Scientist: What surface does this minibinder cover on its target, a host attachment family protein from Hyphomonas sp.?

Colleague: One face of a helix, with greasy and charged side chains, plus nearby loops. Every structure and outcome here comes from computation, not measurement.

Scientist: The target sequence is MKLKTGTWVLVADGGRGIIFENEGTAAAPKLKIVRDYDEPHARNSDLGEDKPPRAFSPADGRRASLEGTDLHQVAEDRFINRIAHDLSEAAARNAFRELVVAASPNALGTFRKAARAELSDRVVIWLDKDLTKHPVAGITAAVIKALEDSTSG

The binder starts as NKEIEKVIKKIEKFEPKALDLLADIIKDNKEYFPGDKEEIKEEVENDFNLLAKAAEKFFKKLGEENPSISEEEIKSLYDTFMKVLTDAMERLLN

Computed backbone of the complex, before any changes:
């Protein structure tokens, strides 16, 4: 498979999401940012691990952090569900025909569960890889390699 | 028994955090889908299901850490906790 012109690429983890479009050709891809998500729980008090410890009880910061681990996952899952909702709406508007999804393990699983059929049918590859910290050239190379490998396999 | 008191204390610390998260869930969905009551309700229910799963995991861990407490009693504590969250959700969605 090839990275066609107009293909969208999602790279995500539980705290970061970036959507690109290939504005180049398959032979000379050029990923341009369509949408860059801020981590919403970075500014939200419902994130246990990112939340400053409450000072009602001495040393509750460690216990709050432990409790917040399960609740932190709720915040991450909500973030991914939001991205899936936005992409489902964009798919309904025919903003793209094909989508590449590259995400960390938890984010990938959450996205697959949240993606409705009209969105998931457009996904050409599910890449279990957190590319959110890679430069655009690295993301491009990883996506091209994954598409080539799926054709070989 | 002392194990049940320990479990109750852990629930009492977990509960306000879960309620705070629920309040944020509802606020965030109202902000992101302004005026769309059906979308708000759908997305709050989806997010509430995630919170319910986190609570289920928390209560399962309580049972594992406190084996003298029966699975039936842990389930009862979970059901009571979830009624608190469900009642709060109904209030906050209005």
């Amino acid at each position: 498979m090839k990275l066609k012109t107009g293909t969208w690429v999602l790279v995500a983890d539980g705290g970061r999401g970036i959507i690109f479009e290939n504005e180049g050709t398959a032979a000379a891809p050029k990923l341009k940012i369509v949408r860059d998500y801020d981590e919403p729980h970075a500014r939200n008090s419902d994130l246990g691990e990112d939340k400053p410890p409450r000072a009602f009880s001495p040393a509750d910061g460690r216990r709050a952090s432990l409790e917040g681990t399960d609740l932190h996952q709720v915040a991450e899952d909500r973030f991914i569900n939001r991205i899936a909702h936005d992409l489902s709406e964009a798919a309904a508007r025919n903003a793209f025909r094909e989508l590449v999804v590259a995400a960390s393990p938890n984010a990938l699983g959450t996205f697959r569960k949240a993606a409705r059929a009209e969105l998931s049918d457009r996904v050409v590859i599910w890449l279990d890889k957190d590319l959110t910290k890679h430069p655009v050239a690295g993301i491009t190379a990883a996506v091209i390699k994954a598409l080539e490998d799926s054709t070989s396999g | 028994n002392k194990e049940i008191e320990k479990v109750i204390k852990k629930i009492e610390k977990f509960e306000p955090k879960a309620l705070d998260l629920l309040a944020d869930i509802i606020k965030d969905n109202k902000e992101y889908f302004p005026g769309d009551k059906e979308e708000i309700k759908e997305e709050v229910e989806n997010d509430f299901n995630l919170l319910a799963k986190a609570a289920e995991k928390f209560f399962k861990k309580l049972g594992e850490e406190n084996p003298s407490i029966s699975e039936e009693e842990i389930k009862s504590l979970y059901d009571t906790f979830m009624k608190v969250l469900t009642d709060a959700m109904e209030r906050l969605l209005n």

The first mutant is I25H+D28N+E39Y. In the binder's first helix, Ile25 rests on target Arg78, while Asp28 pairs with that arginine and hydrogen-bonds to target Asn44. In its second, Glu39 hydrogen-bonds to target His85. Would this hurt binding?

Colleague: Yes, it's predicted to hurt badly, and no reliable pose emerges. Losing two acids beside basic side chains may matter, but the replacements can't be judged separately.

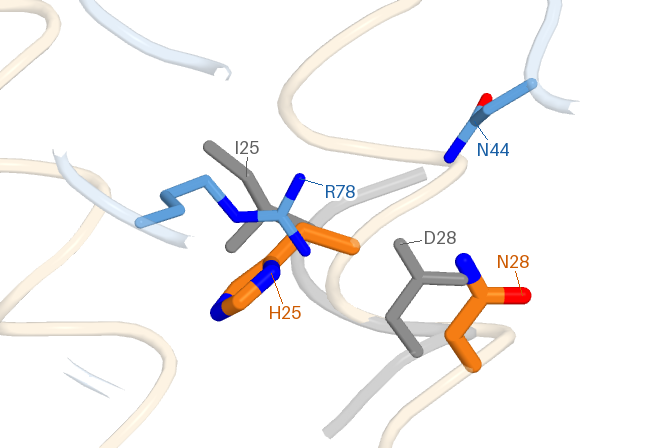
D28N and I25H near target Asn44 and Arg78, with old side chains gray, new ones orange and target residues blue. The close-ups each come from a single predicted structure, whose polar contacts are dashed; the text goes by what most predictions agree on, which may be fewer bonds.

Scientist: Binder Asp24, in the first helix, touches target Asn44. Which way, if any, would D24R move binding?

Colleague: Neither; predicted binding stays put. The binder shifts, and Arg24 pairs with the target's Glu39 and touches its Ala42. Contacts gained and lost elsewhere may cancel. The starting design remains the running best.

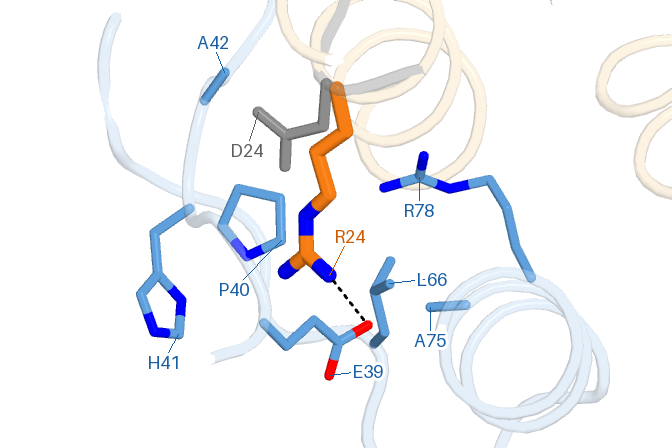
D24R with target Glu39, Ala42 and Arg78.

Scientist: Does I25F, changing only the binder residue against target Arg78, improve recognition?

Colleague: No, predicted recognition worsens sharply, with no dependable pose. A rigid ring probably fits poorly where the aliphatic side chain sat.

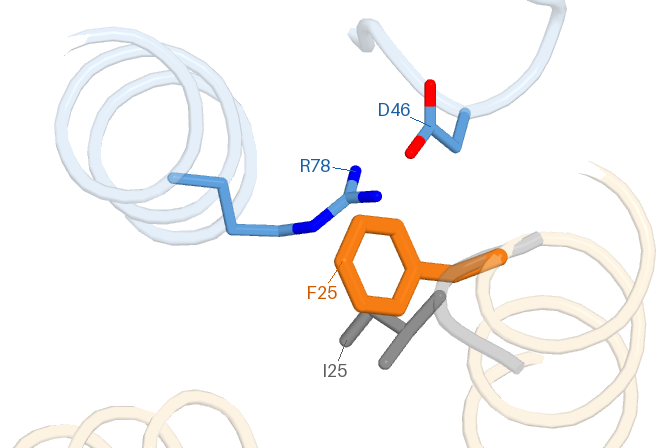
I25F with target Asp46 and Arg78.

Scientist: Binder Lys61, in the second helix, has no lasting target contact. Describe the change in predicted affinity from K61R.

Colleague: Predicted affinity rises, making this the running best. Arg61 forms a salt bridge with target Asp70, perhaps because its broad guanidinium group engages a carboxylate more readily. The pose shifts too: binder Leu21 gains target Leu66, while binder Lys57 leaves Asp70.

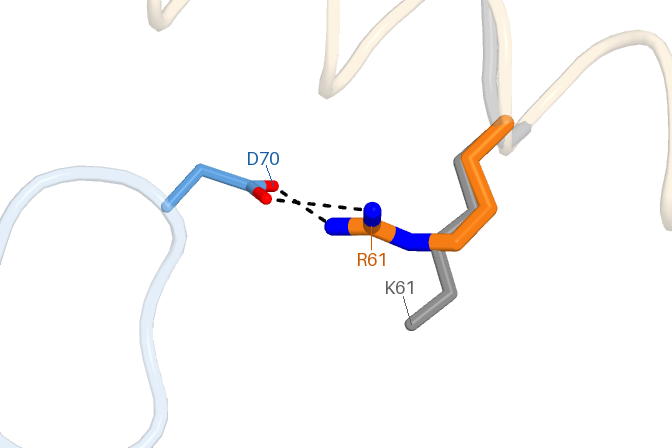
K61R with target Asp70.

Scientist: Binder Asp24 now pairs with target Arg62, Ile25 lies against target Arg78, and Asn66, in a binder loop, has no stable contact. Is D24Q+I25L+N66Y an improvement or a regression?

Colleague: A large predicted improvement, and all three carry forward into the running best. Gln24 and Leu25 both pack against target Phe56, and Leu25 keeps Arg78, with a backbone hydrogen bond as well. Binder Leu21 also reaches Phe56, and Asp28 bonds to its backbone. Tyr66 makes no lasting contact. Enclosing that exposed ring plausibly helps, though no single replacement can take the credit.

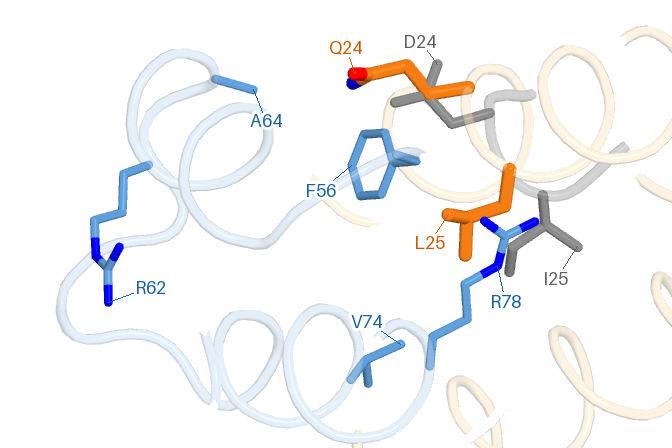
I25L and D24Q with target Phe56, Arg62 and Arg78.

Scientist: Binder Tyr32, late in the first helix, hydrogen-bonds to target Arg35 and Asp86 and nestles against Pro52, Pro53, Ala55 and Arg82. Say whether Y32R raises binding.

Colleague: It doesn't; predicted binding drops steeply. Arg32 still touches Arg82, but brings positive charge close to it and Arg78. The pose shifts, and binder residues 21, 24 and 25 lose Phe56. Repulsion and the missing ring probably both contribute.

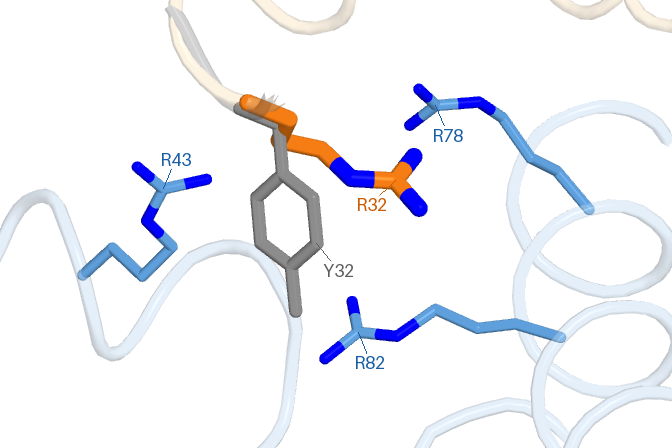
Y32R with target Arg43, Arg78 and Arg82.

Scientist: Binder Lys10 has no regular contact, Leu25 sits against target Phe56 and Arg78, and Glu43, in the second helix, grazes target His85. Would K10R+L25F+E43F hurt how the binder sticks?

Colleague: Yes, it's predicted to hurt greatly, leaving no trustworthy pose. Either new ring could crowd the interface, but this mutant can't assign blame.

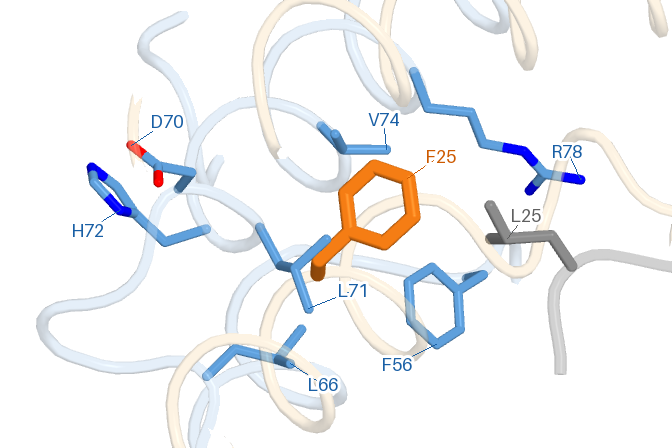
L25F with target Phe56, Val74 and Arg78.

Scientist: In what direction would L25F alone move binding, at that spot between target Phe56 and Arg78?

Colleague: Far downward, by prediction, again without a reliable pose. As with I25F, the position seems to suit an aliphatic side chain better than a ring.

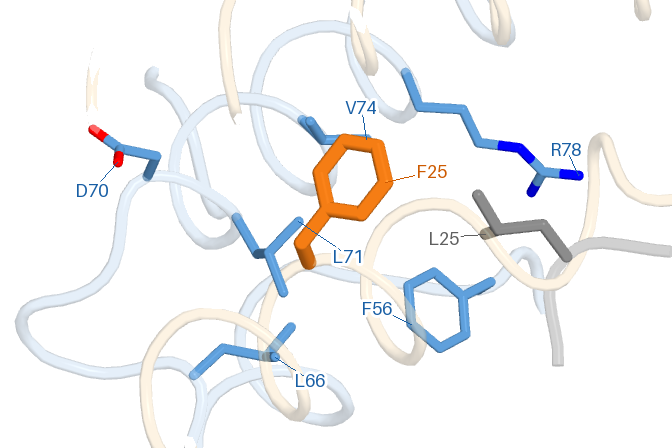
L25F with target Phe56, Leu66, Leu71, Val74 and Arg78.

Scientist: Binder Leu21, in the first helix, nestles among target Phe56, Leu66, Leu71 and Val74. In the second, Asp47 pairs with target Arg78 and Phe58 brushes target Asp70. Does L21W+D47Y+F58Q improve recognition?

Colleague: No, predicted recognition is much worse, and the binder's placement becomes uncertain. Tryptophan may overfill the greasy patch and tyrosine cannot make the salt bridge, but their effects are entangled with F58Q.

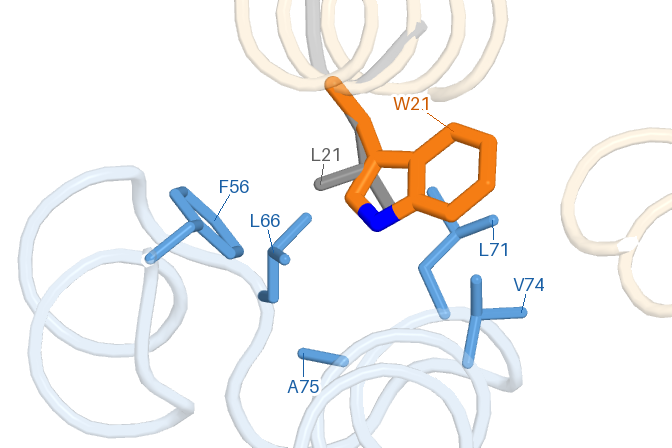
L21W with target Phe56, Leu66, Leu71 and Val74.

Scientist: Binder Asn29 hydrogen-bonds to target Arg78 and Arg82. Phe33, in the loop after the first helix, leans on target Arg82 and His85, and binder Glu39 bonds to that histidine. How does predicted affinity change with N29D+F33L+E39F?

Colleague: Predicted affinity falls a long way, with no credible pose. Three neighboring contacts change together, so the cause is unresolved.

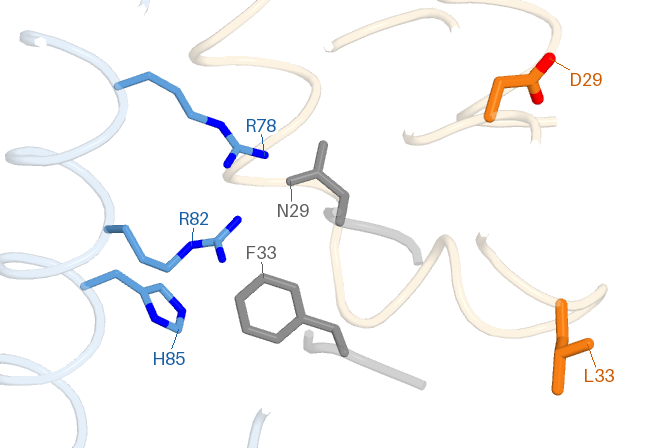
F33L and N29D with target Arg78, Arg82 and His85.

Scientist: Is E39K, changing just that binder partner of target His85, an improvement or a regression?

Colleague: A large predicted regression, although Lys39 still hydrogen-bonds to His85. Binder Asp28 loses its packing against Arg78, and Tyr32 its packing against Pro52 and Asp86. Removing an acid and adding positive charge near this arginine-rich face may loosen the surrounding fit.

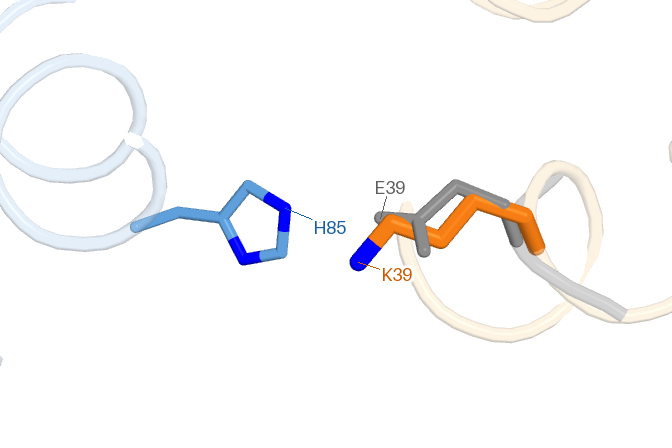
E39K with target His85.

Scientist: Binder Glu65, in the second helix, makes no persistent target contact. Say whether E65D raises binding.

Colleague: It doesn't; predicted binding is flat, so the running best stands. Asp65 keeps the charge and also stays clear of the target, which likely explains it. Binder Gln24 trades Phe56 for a hydrogen bond to target Arg63.

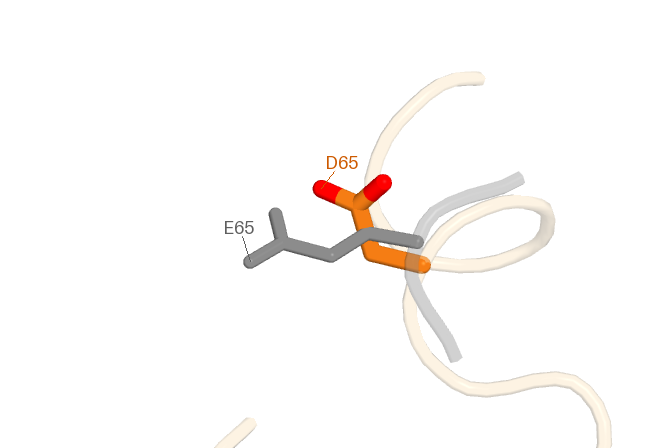
E65D, with no target residue near enough to draw.

Scientist: Binder Glu43 only skims target His85. Would E43F by itself hurt binding?

Colleague: Yes, it's predicted to hurt severely, and no firm pose remains. So faint a contact doesn't explain that, though the lost charge or added bulk might.

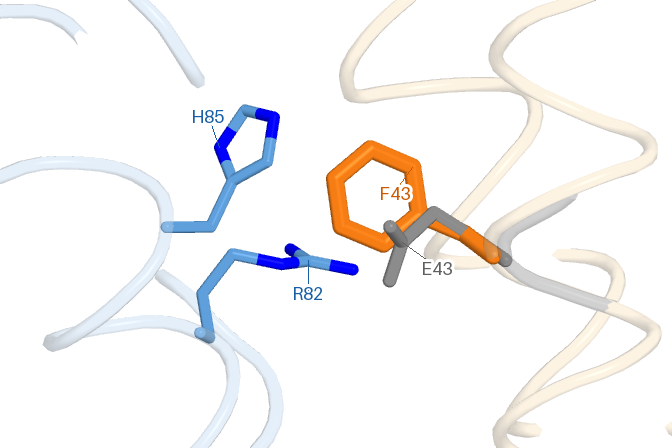
E43F with target Arg82 and His85.

Scientist: Binder Leu25 touches target Phe56 and Arg78, Asn29 bonds to Arg78 and Arg82, and binder Glu39 bonds to His85. Which way would L25F+N29E+E39L move binding?

Colleague: Steeply downward in the prediction. Phe25 lies against target Val74, Ala75 and Arg78, Glu29 pairs with Arg78, and Leu39 loses His85. Binder residues 21, 24, 25 and 28 all lose contacts with Phe56, and Asp28 sits near the like-charged target Glu39. Releasing Phe56 may be costly, though the replacements share the outcome.

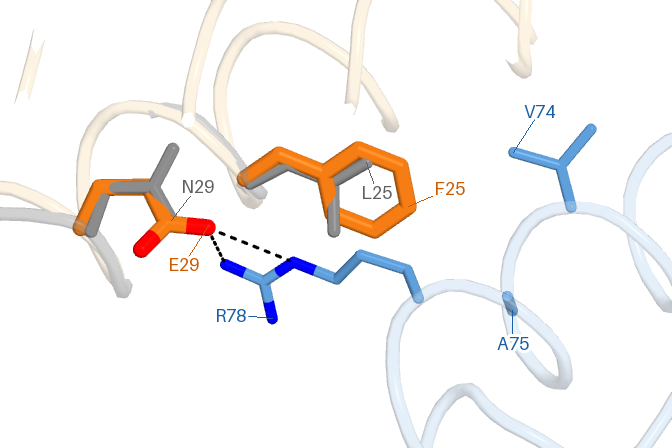
L25F and N29E with target Val74, Ala75 and Arg78.

Scientist: Binder Ala18, in the first helix, touches target Leu71, Phe33 covers target Arg82 and His85, and Phe58 just reaches target Asp70. Does A18Q+F33N+F58Y improve recognition?

Colleague: No, predicted recognition deteriorates greatly, with no convincing pose. Two nonpolar contacts turn polar, which could spoil the packing, but none of the three is isolated.

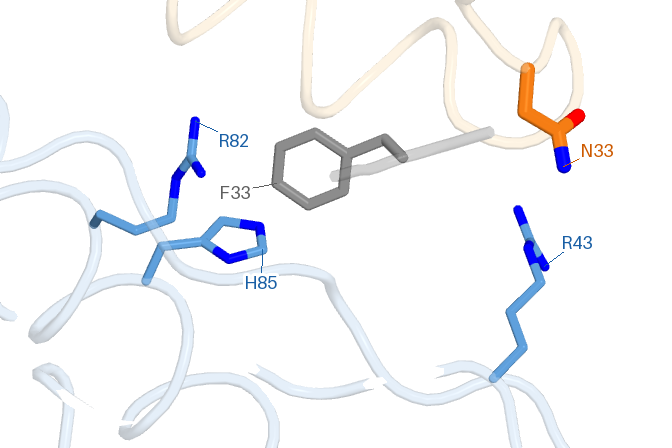
F33N with target Arg43, Arg82 and His85.

Scientist: Describe the change in predicted affinity from N29E alone, where the binder's amide bonds to target Arg78 and Arg82.

Colleague: Predicted affinity falls, though not drastically. Glu29 forms salt bridges with both arginines, yet binder Tyr32 loses target Pro52. The contacts don't fully explain it; perhaps another acid is unhelpful beside binder Asp28, which already pairs with both.

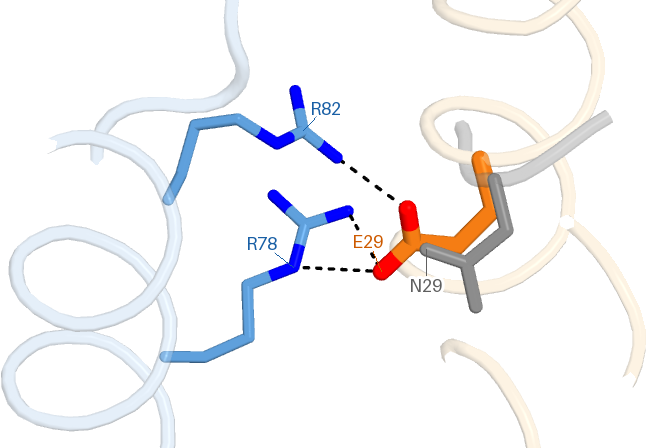
N29E with target Arg78 and Arg82.

Scientist: Is L21M, at the binder residue surrounded by target Phe56, Leu66, Leu71 and Val74, an improvement or a regression?

Colleague: A large predicted regression, with no settled pose. Methionine is also hydrophobic, so leucine's branched shape probably matters here.

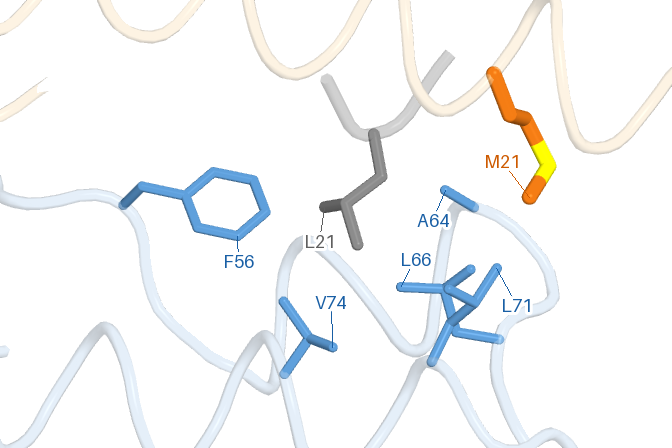
L21M with target Phe56, Leu66, Leu71 and Val74.

Scientist: Which design is best overall?

Colleague: The one carrying D24Q+I25L+K61R+N66Y, predicted to bind far better than the start, with a confidently modelled interface. Its sequence is NKEIEKVIKKIEKFEPKALDLLAQLIKDNKEYFPGDKEEIKEEVENDFNLLAKAAEKFFKRLGEEYPSISEEEIKSLYDTFMKVLTDAMERLLN

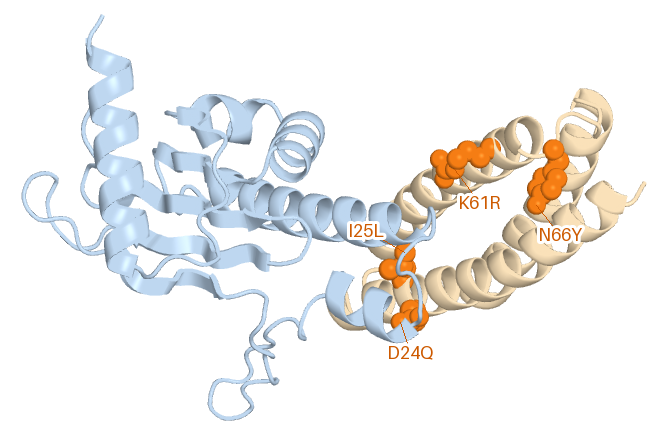
The final complex, with the target pale blue, the binder pale orange and side chains that differ from the start as orange spheres.

Scientist: So what does this target want from a binder?

Colleague: The predictions favor branched aliphatic side chains on its hydrophobic patch: binder Leu21 among target Phe56, Leu66, Leu71 and Val74, and Leu25 between Phe56 and Arg78. Around target Arg78 and Arg82, they favor the binder's acidic Asp28 and Asp47 with neutral Asn29, although those acids are never varied alone. Binder Tyr32 supplies both a ring and hydrogen bonds, Phe33 and Glu39 meet target His85, Glu43 is best left in place, and Arg61 pairs with target Asp70. Binder positions 24 and 65 appear more forgiving.

The predictions disfavor phenylalanine at binder positions 25 and 43, methionine at 21, positive charge at 32 or 39, and glutamate at 29, even when it makes salt bridges.